# Exploring a minibinder for a Streptomyces cyclodipeptide synthase

The starting design is a 71-residue minibinder with two strands and two helices, set against the cyclodipeptide synthase of Streptomyces sp. CdTB01.

Starting design: MFNGAAIIIGSSSSDDDEAGVVILKDEDEEVDEEKIEKMIKIIKKFREAIKENGLSSKLLFVIVLSFFFLL

Target: MTLSRGQCSSVRIMSERIVASPLTDACVEVLKRAEHACLGISPFNSYFSVERIRALAAWAYGRFARVDFFVPDAASAYTLEALGYPAEKAAWKARRQGQYTRNRIRSALETLGVDEGAGLVWGWAELEARPAFAHLHAQGLRLYEQDTKFRDACREASAWVLAGKLPEGGRTR

Predicted complex (target, then binder):
Amino acid sequence: MTLSRGQCSSVRIMSERIVASPLTDACVEVLKRAEHACLGISPFNSYFSVERIRALAAWAYGRFARVDFFVPDAASAYTLEALGYPAEKAAWKARRQGQYTRNRIRSALETLGVDEGAGLVWGWAELEARPAFAHLHAQGLRLYEQDTKFRDACREASAWVLAGKLPEGGRTR
Amino acid sequence: MFNGAAIIIGSSSSDDDEAGVVILKDEDEEVDEEKIEKMIKIIKKFREAIKENGLSSKLLFVIVLSFFFLL
Repeated sequence: MTLSRGQCSSVRIMSERIVASPLTDACVEVLKRAEHACLGISPFNSYFSVERIRALAAWAYGRFARVDFFVPDAASAYTLEALGYPAEKAAWKARRQGQYTRNRIRSALETLGVDEGAGLVWGWAELEARPAFAHLHAQGLRLYEQDTKFRDACREASAWVLAGKLPEGGRTR
Repeated sequence: MFNGAAIIIGSSSSDDDEAGVVILKDEDEEVDEEKIEKMIKIIKKFREAIKENGLSSKLLFVIVLSFFFLL
């Protein structure tokens, strides 16, 4: 009986420079189970070159049973509006950058030879079409309206998103 | 500037689905530790509010997708 060690070693070599830092102690246990990873690829962060996405994907495929990608295309339009873009231009720019990002993900996966095991590349519309996700999203919206602690956390998260994107914009308000 | 990727990891093997967040980066890259510390603080606030309302921790998945992948 022969184990497929060569394939595992190849994938580890390609991903050896990636360091995974679980955000909390609870995340450590989930990471060890290695069942499912969803990689978020921001359309407006230049960090995500094809080469970078390839390295991240190689890391994930070498460790997890299932890998998916999420492109926050619709949410990025709201960020662009907050930065001063008119709504129509924000939507168009977010959609265009989302398409470019999906193409870069596809290119990275092709280079890795991942054709059948490739996870789905998700945008917000695809997630909202799933009943379980839509149910959770509705719960979050209700909690936002009803729970001050939750609402404050949402406002902090929004500010966190915008903090690195506004220094040139100058906010006097 | 943020050099790294946030990923959601999940498990369905427990009596409740679990989700976590992991930051991936090249070992030679600088990381904005102040921004990560704020992210951790905010995520903890979300977890507390969800637990206090008796809701599934899966809601954290939606929260991460809504905010924390917009780096």

The binder's strands pair with target strands around Cys38 and Ser21. Its first helix lies along target Phe150, Ala157 and Trp160, while its second reaches target Phe70 and Phe133. All structures are computed, and each binding outcome is a prediction from a modelled interface, not a measurement.

Each trial mutates the working design, meaning the best binder so far.

## Trial 1: p.Glu27Leu, p.Glu48Arg

What comes of replacing glutamates in a loop and the first helix?

Prediction: Essentially no change, so the working design stands. Binder Leu27 keeps its backbone hydrogen bond to target Arg17 and adds packing against Arg17 and Val19, without evident benefit. Binder Arg48 makes no lasting contact.

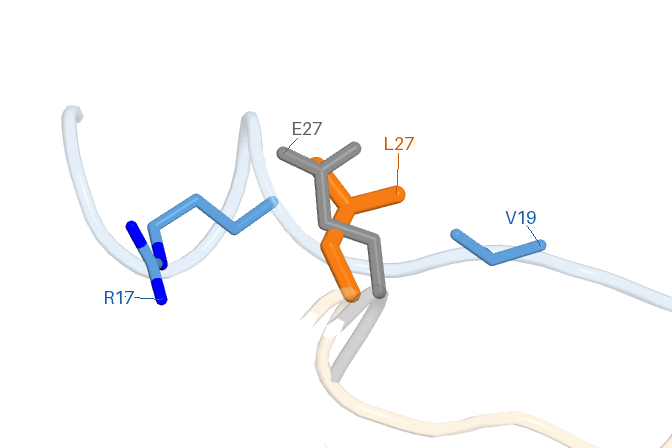
p.Glu27Leu beside target Arg17 and Val19, with the old side chain gray, the new orange and target residues blue. Only one of the repeated predictions is pictured each time, with dashes for its possible hydrogen bonds; a bond that most other predictions lack is treated as absent in the text.

## Trial 2: p.Ile23Leu, p.Phe46Lys, p.Phe69Asn

What if both helices trade a phenylalanine for a polar residue, alongside a second-strand swap?

Prediction: A large predicted loss. Binder Leu23 preserves the strand pairing, but Lys46 loses target Ala157, and Asn69 leaves target Gly40 and Phe70. These largely nonpolar surfaces probably compensate polar groups poorly for lost water.

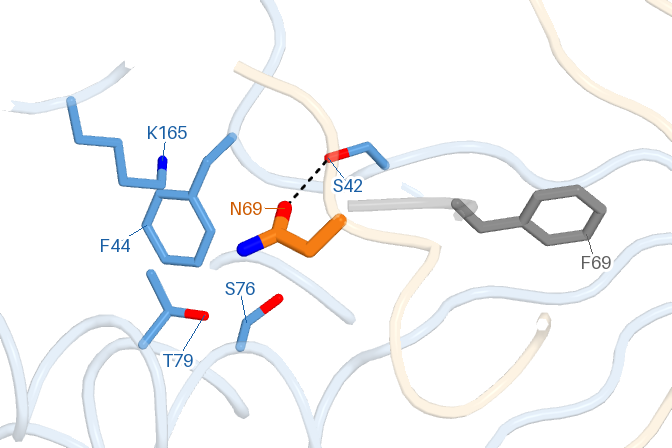
p.Phe69Asn near target Ser76 and Thr79, with the old binder overlaid on the new pose.

## Trial 3: p.Ser13Gln, p.Met39Trp, p.Phe46Trp

How do a loop glutamine and two first-helix tryptophans fare?

Prediction: The modelled interaction gets weaker. Binder Gln13 trades a hydrogen bond to target Glu35 for contact with Arg33. Binder Trp39 shifts from target Leu23 to Ala157, and Trp46 loses target Ala153. The larger rings may fit less snugly.

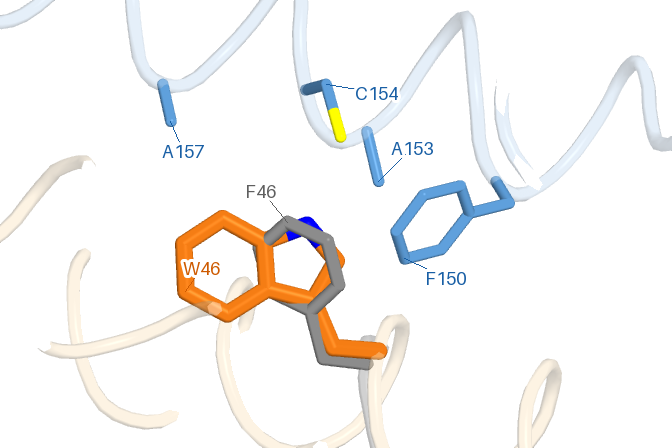
p.Phe46Trp among target Phe150, Ala153, Cys154 and Ala157.

## Trial 4: p.Ile8Val, p.Ala49Ser, p.Phe67Leu

What follows from changing the first strand and both helices?

Prediction: This combination is expected to hurt. Binder Val8 keeps its backbone pairing, and Ser49 adds a hydrogen bond to target Asp147. However, binder Leu67 holds target Ala157 while losing Cys154 and Ser158, suggesting that a ring covers this patch better.

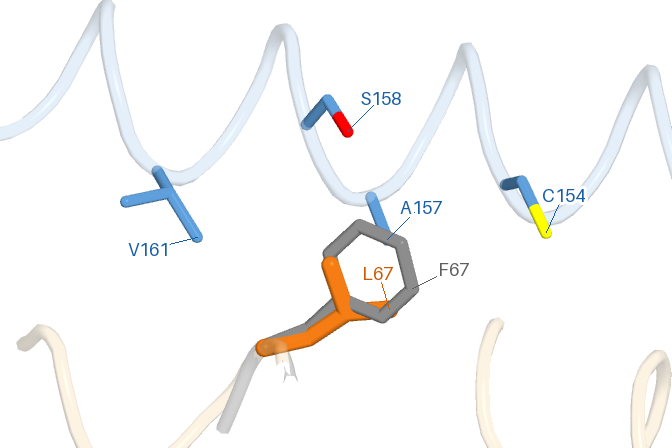
p.Phe67Leu beside target Cys154, Ala157 and Ser158.

## Trial 5: p.Ile7Pro, p.Ile9Ser, p.Ile40Thr

What happens when isoleucines in the first strand and first helix are replaced?

Prediction: The design is less likely to bind, by the model. Binder position 7 leaves target Leu39 and Trp59, and position 9 leaves target Val30, Leu31 and Phe64. Binder Thr40 still meets target Leu23. The strand pairing shifts, perhaps because proline lacks a backbone hydrogen-bond donor.

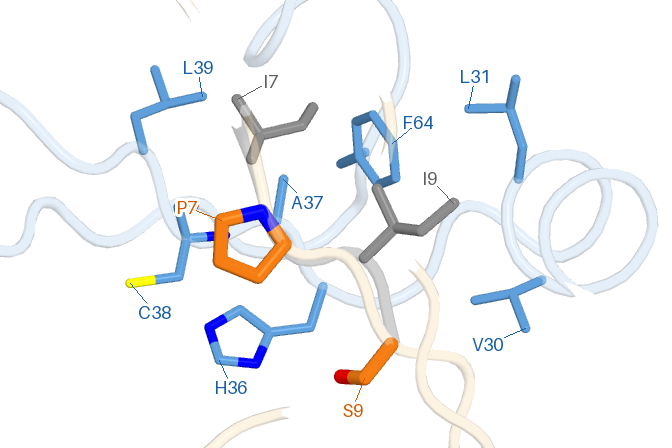
p.Ile9Ser and p.Ile7Pro near target Val30, His36 and Cys38.

## Trial 6: p.Ser66Arg, p.Phe67Tyr

What do neighboring mutations in the second helix do?

Prediction: A predicted gain, and both enter the working design. Binder Ser66 only grazes the target, whereas Arg66 rests against target Tyr78 and Trp124. Binder Tyr67 retains phenylalanine's contacts. Arginine's reach and positive charge suit aromatic rings, a plausible explanation, though neither mutation is tested alone.

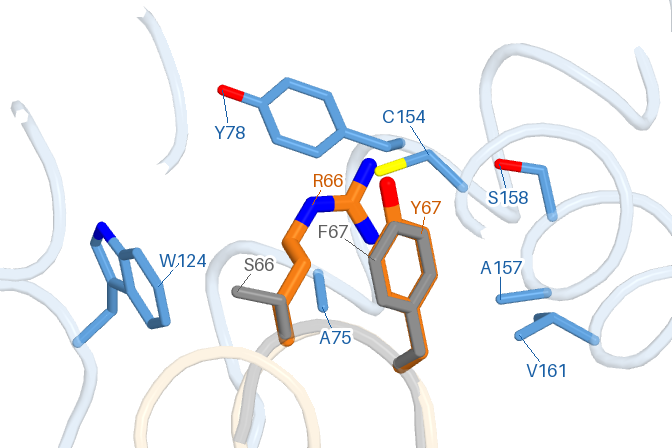
p.Ser66Arg and p.Phe67Tyr with target Tyr78, Trp124, Cys154 and Ser158.

## Trial 7: p.Ile9Ser, p.Leu55Tyr

How does a first-strand serine combine with a tyrosine between the helices?

Prediction: Modelled binding stays about level, and neither is kept. Binder Ser9 gives up hydrophobic packing but hydrogen-bonds to target His36. Binder Tyr55 keeps target Leu143 and adds Gln139. These changes may offset one another.

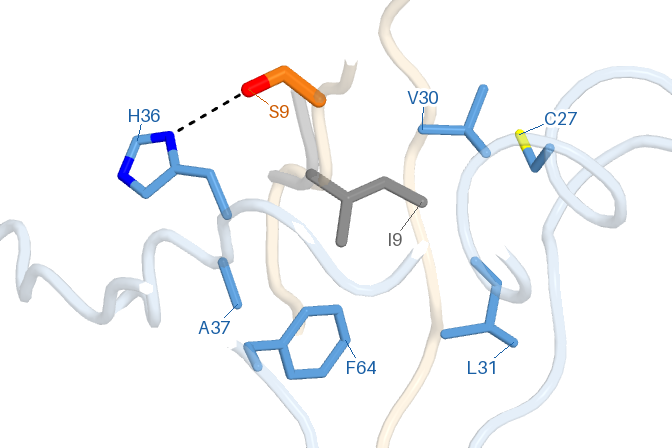
p.Ile9Ser near target Val30, Leu31, His36 and Phe64.

## Trial 8: p.Ile8Leu, p.Lys38Arg, p.Val62Leu

Do conservative swaps in the first strand and both helices matter?

Prediction: The modelled interaction gets stronger, and all three join the working design. Binder Leu8 keeps its backbone bond to target Cys38, Arg38 settles against target Trp160, and Leu62 additionally reaches target Leu127. The longer helical side chains may fill space better, but credit belongs to the set.

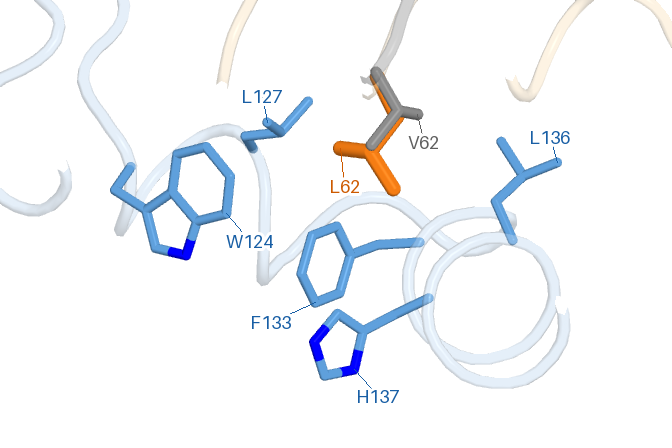
p.Val62Leu among target Leu127, Phe133, Leu136 and His137.

## Trial 9: p.Ile9Ser, p.Lys35Asp, p.Ile40Thr

What if the strand serine accompanies two first-helix mutations?

Prediction: This is a poorer predicted binder. Binder Ser9 again exchanges packing for hydrogen bonds, Asp35 loses lysine's hydrogen bonds to target Trp160, and Thr40 only brushes target Leu23. Since Ser9 is tolerated in trial 7, the helix mutations may matter more.

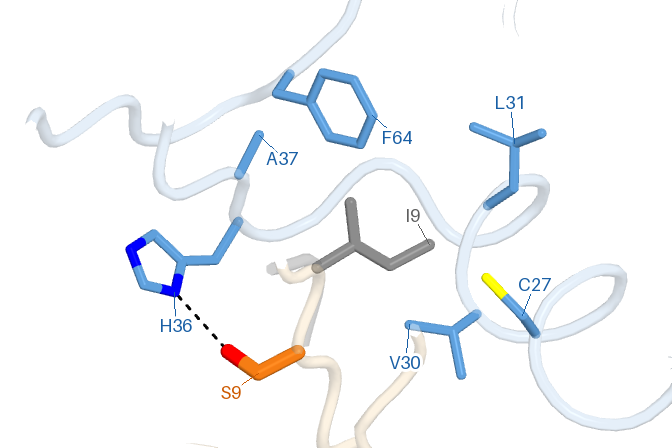
p.Ile9Ser beside target Leu31, His36 and Ala37.

## Trial 10: p.Leu8Ala, p.Ser12Val

What do a first-strand alanine and a loop valine bring?

Prediction: No appreciable difference, and the working design stays. Binder Ala8 and Val12 preserve backbone hydrogen bonds to target Cys38 and Glu35, respectively. Reliance on the backbone probably explains this tolerance.

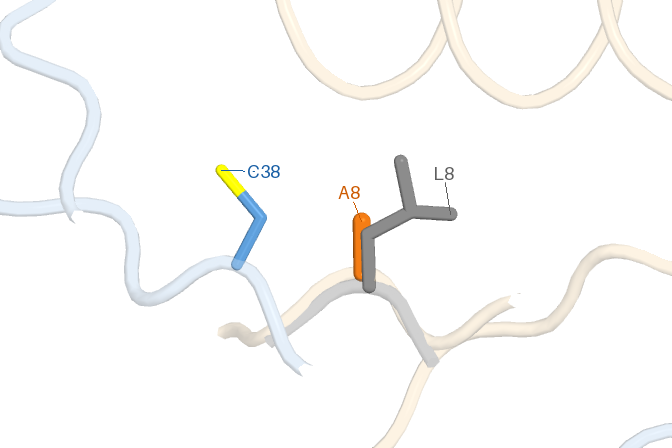
p.Leu8Ala beside target Cys38.

## Trial 11: p.Glu29Asp, p.Ile40Thr, p.Lys58Glu

How does a shorter loop acid fare with a mutation in each helix?

Prediction: Together they are expected to hurt. Binder Asp29 loses the salt bridge to target Arg52, possibly through shorter reach. Binder Thr40 and Glu58 still meet target Leu23 and Leu136, respectively, but may suit those nonpolar partners less well.

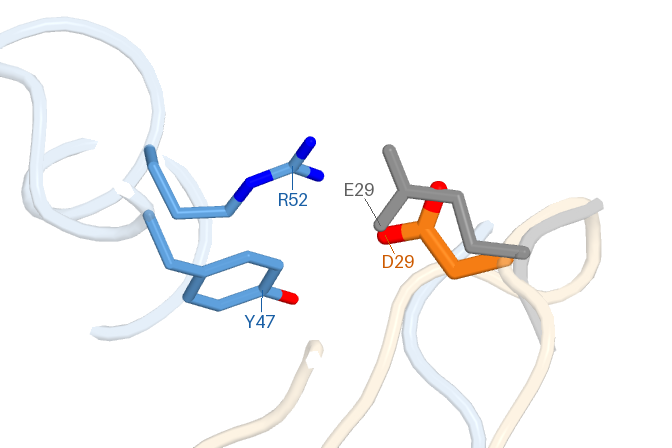
p.Glu29Asp near target Tyr47 and Arg52.

## Trial 12: p.Ile40Thr, p.Leu65Met

What if that threonine comes with a second-helix methionine?

Prediction: Binding is less likely, by the model. Binder Thr40 nearly loses target Leu23, while Met65 exchanges target Leu127 for Trp124. Every trial containing Thr40 fares worse, suggesting a preference for isoleucine without isolating it.

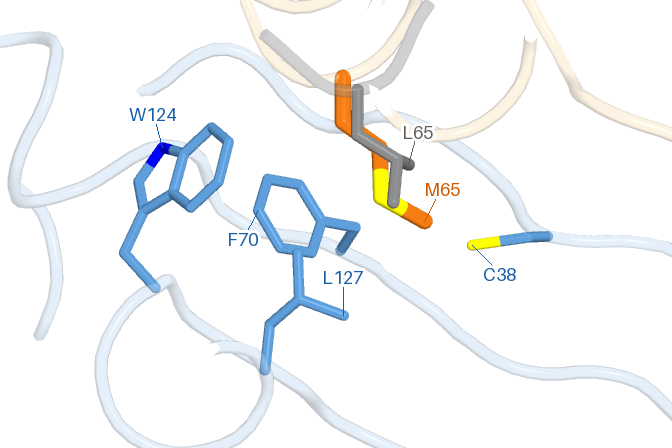
p.Leu65Met among target Phe70, Trp124 and Leu127.

## Trial 13: p.Asp15Ser, p.Asp26Leu

What does removing negative charges from a loop and the second strand do?

Prediction: It brings a predicted loss. Binder position 15 has no stable contact either way, but Leu26 forfeits salt bridges to target Arg17 and Arg52. That missing charge pairing is the likelier cause.

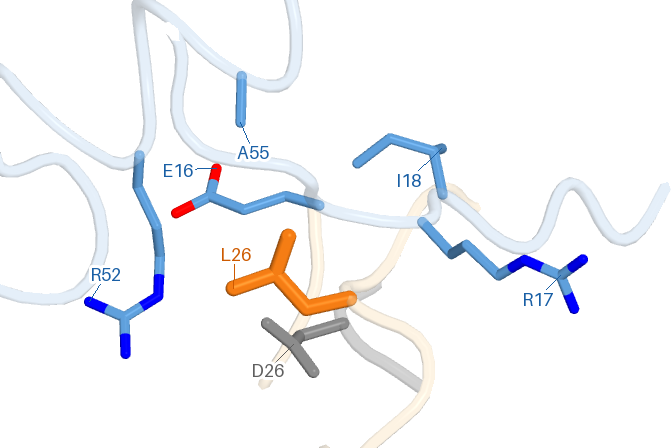
p.Asp26Leu near target Arg17 and Arg52.

## Trial 14: p.Lys35Asp, p.Arg66Phe

What happens when each helix gives up a positive charge?

Prediction: The modelled interaction gets much weaker. Binder Asp35 again loses the hydrogen bonds to target Trp160; unlike lysine, its side chain cannot donate to a backbone carbonyl. Binder Phe66 keeps target Trp124 but exchanges Tyr78 for His137. Both mutations may contribute.

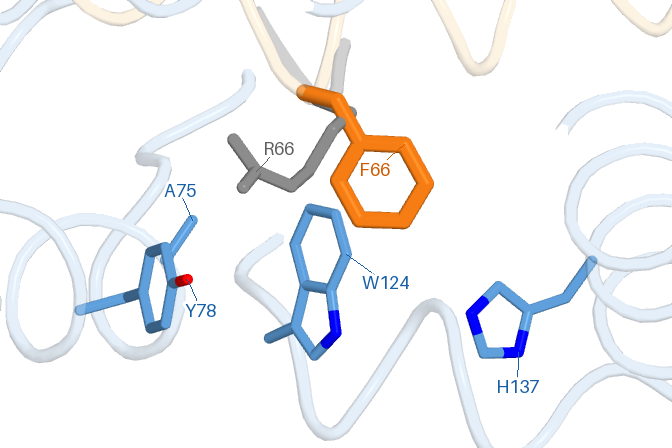
p.Arg66Phe among target Tyr78, Trp124 and His137.

## Trial 15: p.Val22Ile, p.Glu29Asp

How does enlarging a second-strand residue combine with shortening the loop acid?

Prediction: The result is a poorer predicted binder. Binder Ile22 gains target Leu31 and Trp59 but loses Ala20, while binder Asp29 again lacks the bridge to target Arg52. Either could be responsible.

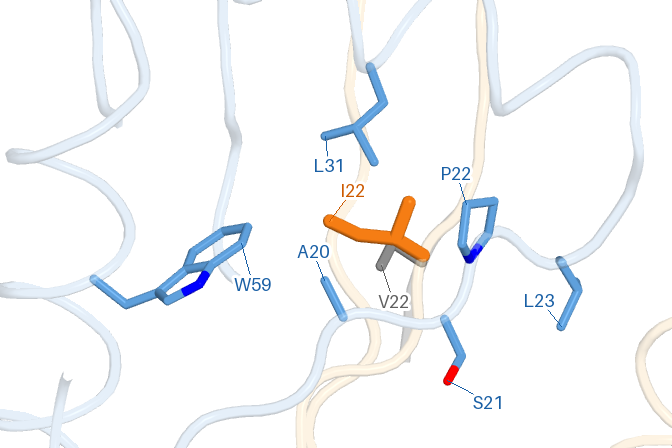
p.Val22Ile near target Ala20, Leu31 and Trp59.

## Trial 16: p.Ser11Ala, p.Ser12Val, p.Leu65Met

What if two serines around the first strand's end turn nonpolar, alongside the helix methionine?

Prediction: Weaker binding is expected. Binder positions 11 and 12 lose their hydrogen bonds to target Glu35, while binder Met65 keeps leucine's partners. Val12 is tolerated in trial 10, so losing Ser11's hydroxyl is a plausible cause, though Met65 may contribute.

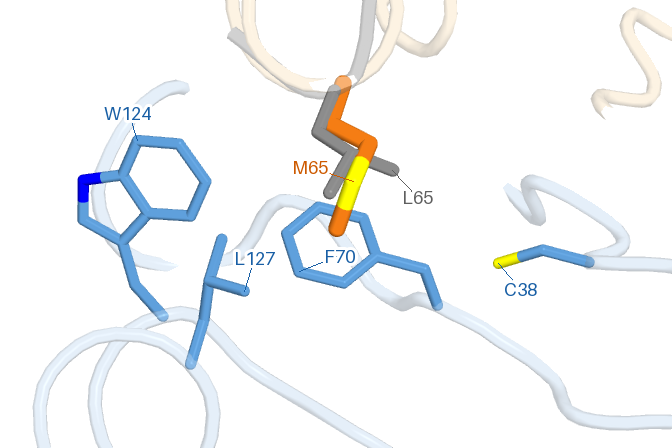
p.Leu65Met beside target Phe70 and Leu127.

## Trial 17: p.Phe46Met, p.Ile50Val, p.Leu59Gly

What comes of smaller residues across both helices?

Prediction: The design is far less likely to bind, by the model. Binder Met46 loses target Phe150 and Ala157, and Gly59 gives up packing against target Leu136 and Gly140. Binder Val50 remains peripheral. Hydrophobic coverage shrinks, and glycine may also destabilize its helix.

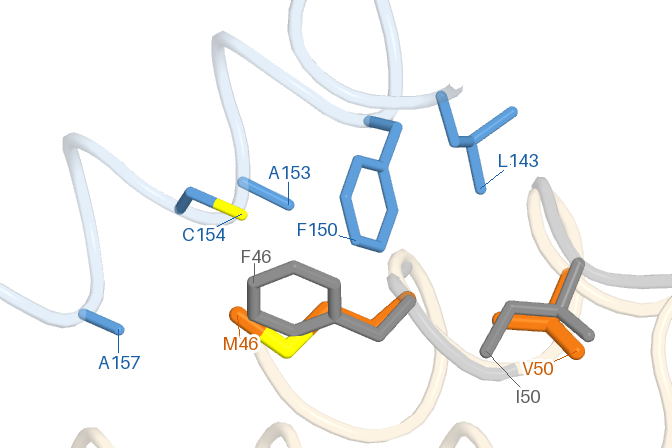
p.Phe46Met and p.Ile50Val near target Leu143, Phe150 and Ala157.

## Trial 18: p.Glu29Asp, p.Ile50Val, p.Leu55Tyr

How do two loop mutations combine with the first-helix valine?

Prediction: A predicted loss. Binder Asp29 keeps the bridge to target Arg52 this time, binder Val50 remains peripheral, and Tyr55 retains leucine's partners. These contacts do not explain the result.

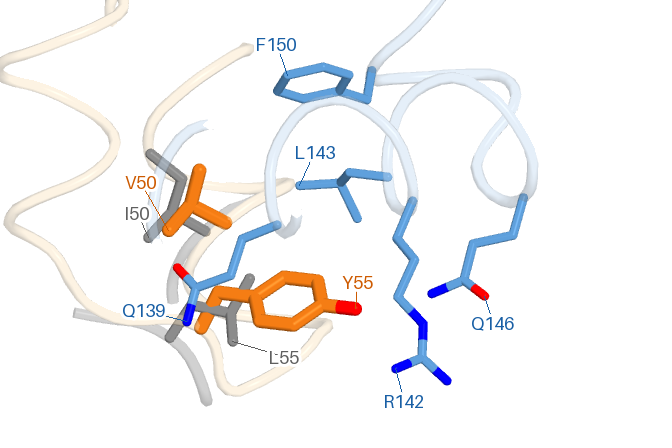
p.Leu55Tyr and p.Ile50Val near target Gln139, Leu143 and Phe150.

## The final design and what the target favors

The best design is that of trial 8, a far better predicted binder than the start, with a confidently modelled interface. It carries p.Ile8Leu, p.Lys38Arg, p.Val62Leu, p.Ser66Arg and p.Phe67Tyr.

Final design: MFNGAAILIGSSSSDDDEAGVVILKDEDEEVDEEKIERMIKIIKKFREAIKENGLSSKLLFLIVLRYFFLL

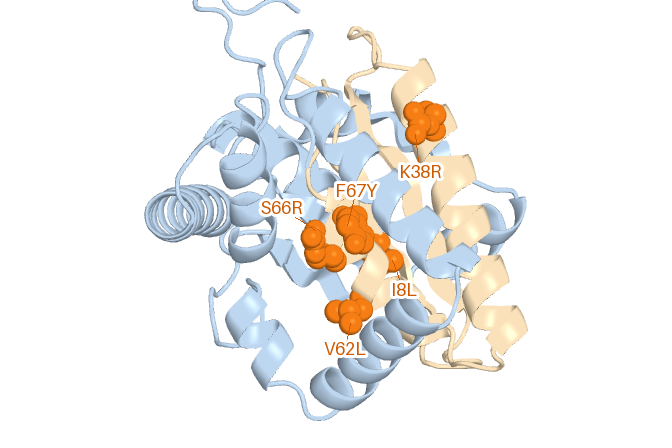
The final complex, with the target pale blue, the binder pale orange and mutated side chains as orange spheres.

Because mutations come in groups, preferences at single positions are inferences. The predictions favor two paired strands, with binder Ser11 hydrogen-bonding to target Glu35 and binder Asp26 and Glu29 facing the target's Arg17 and Arg52 patch. Binder position 8 tolerates different aliphatic side chains.

In the binder's helices, they favor hydrophobic Ile40, Phe46, Leu59, Leu62 and Leu65, plus an aromatic ring at 67. Long, positive side chains suit the target's aromatic residues: binder Lys35 and Arg38 at target Trp160, and binder Arg66 at target Tyr78 and Trp124.

The predictions disfavor combinations that put proline in the binder's first strand or glycine in its second helix, replace Phe46, make positions 40 or 69 polar, or remove or reverse the charges at 26, 35 and 66.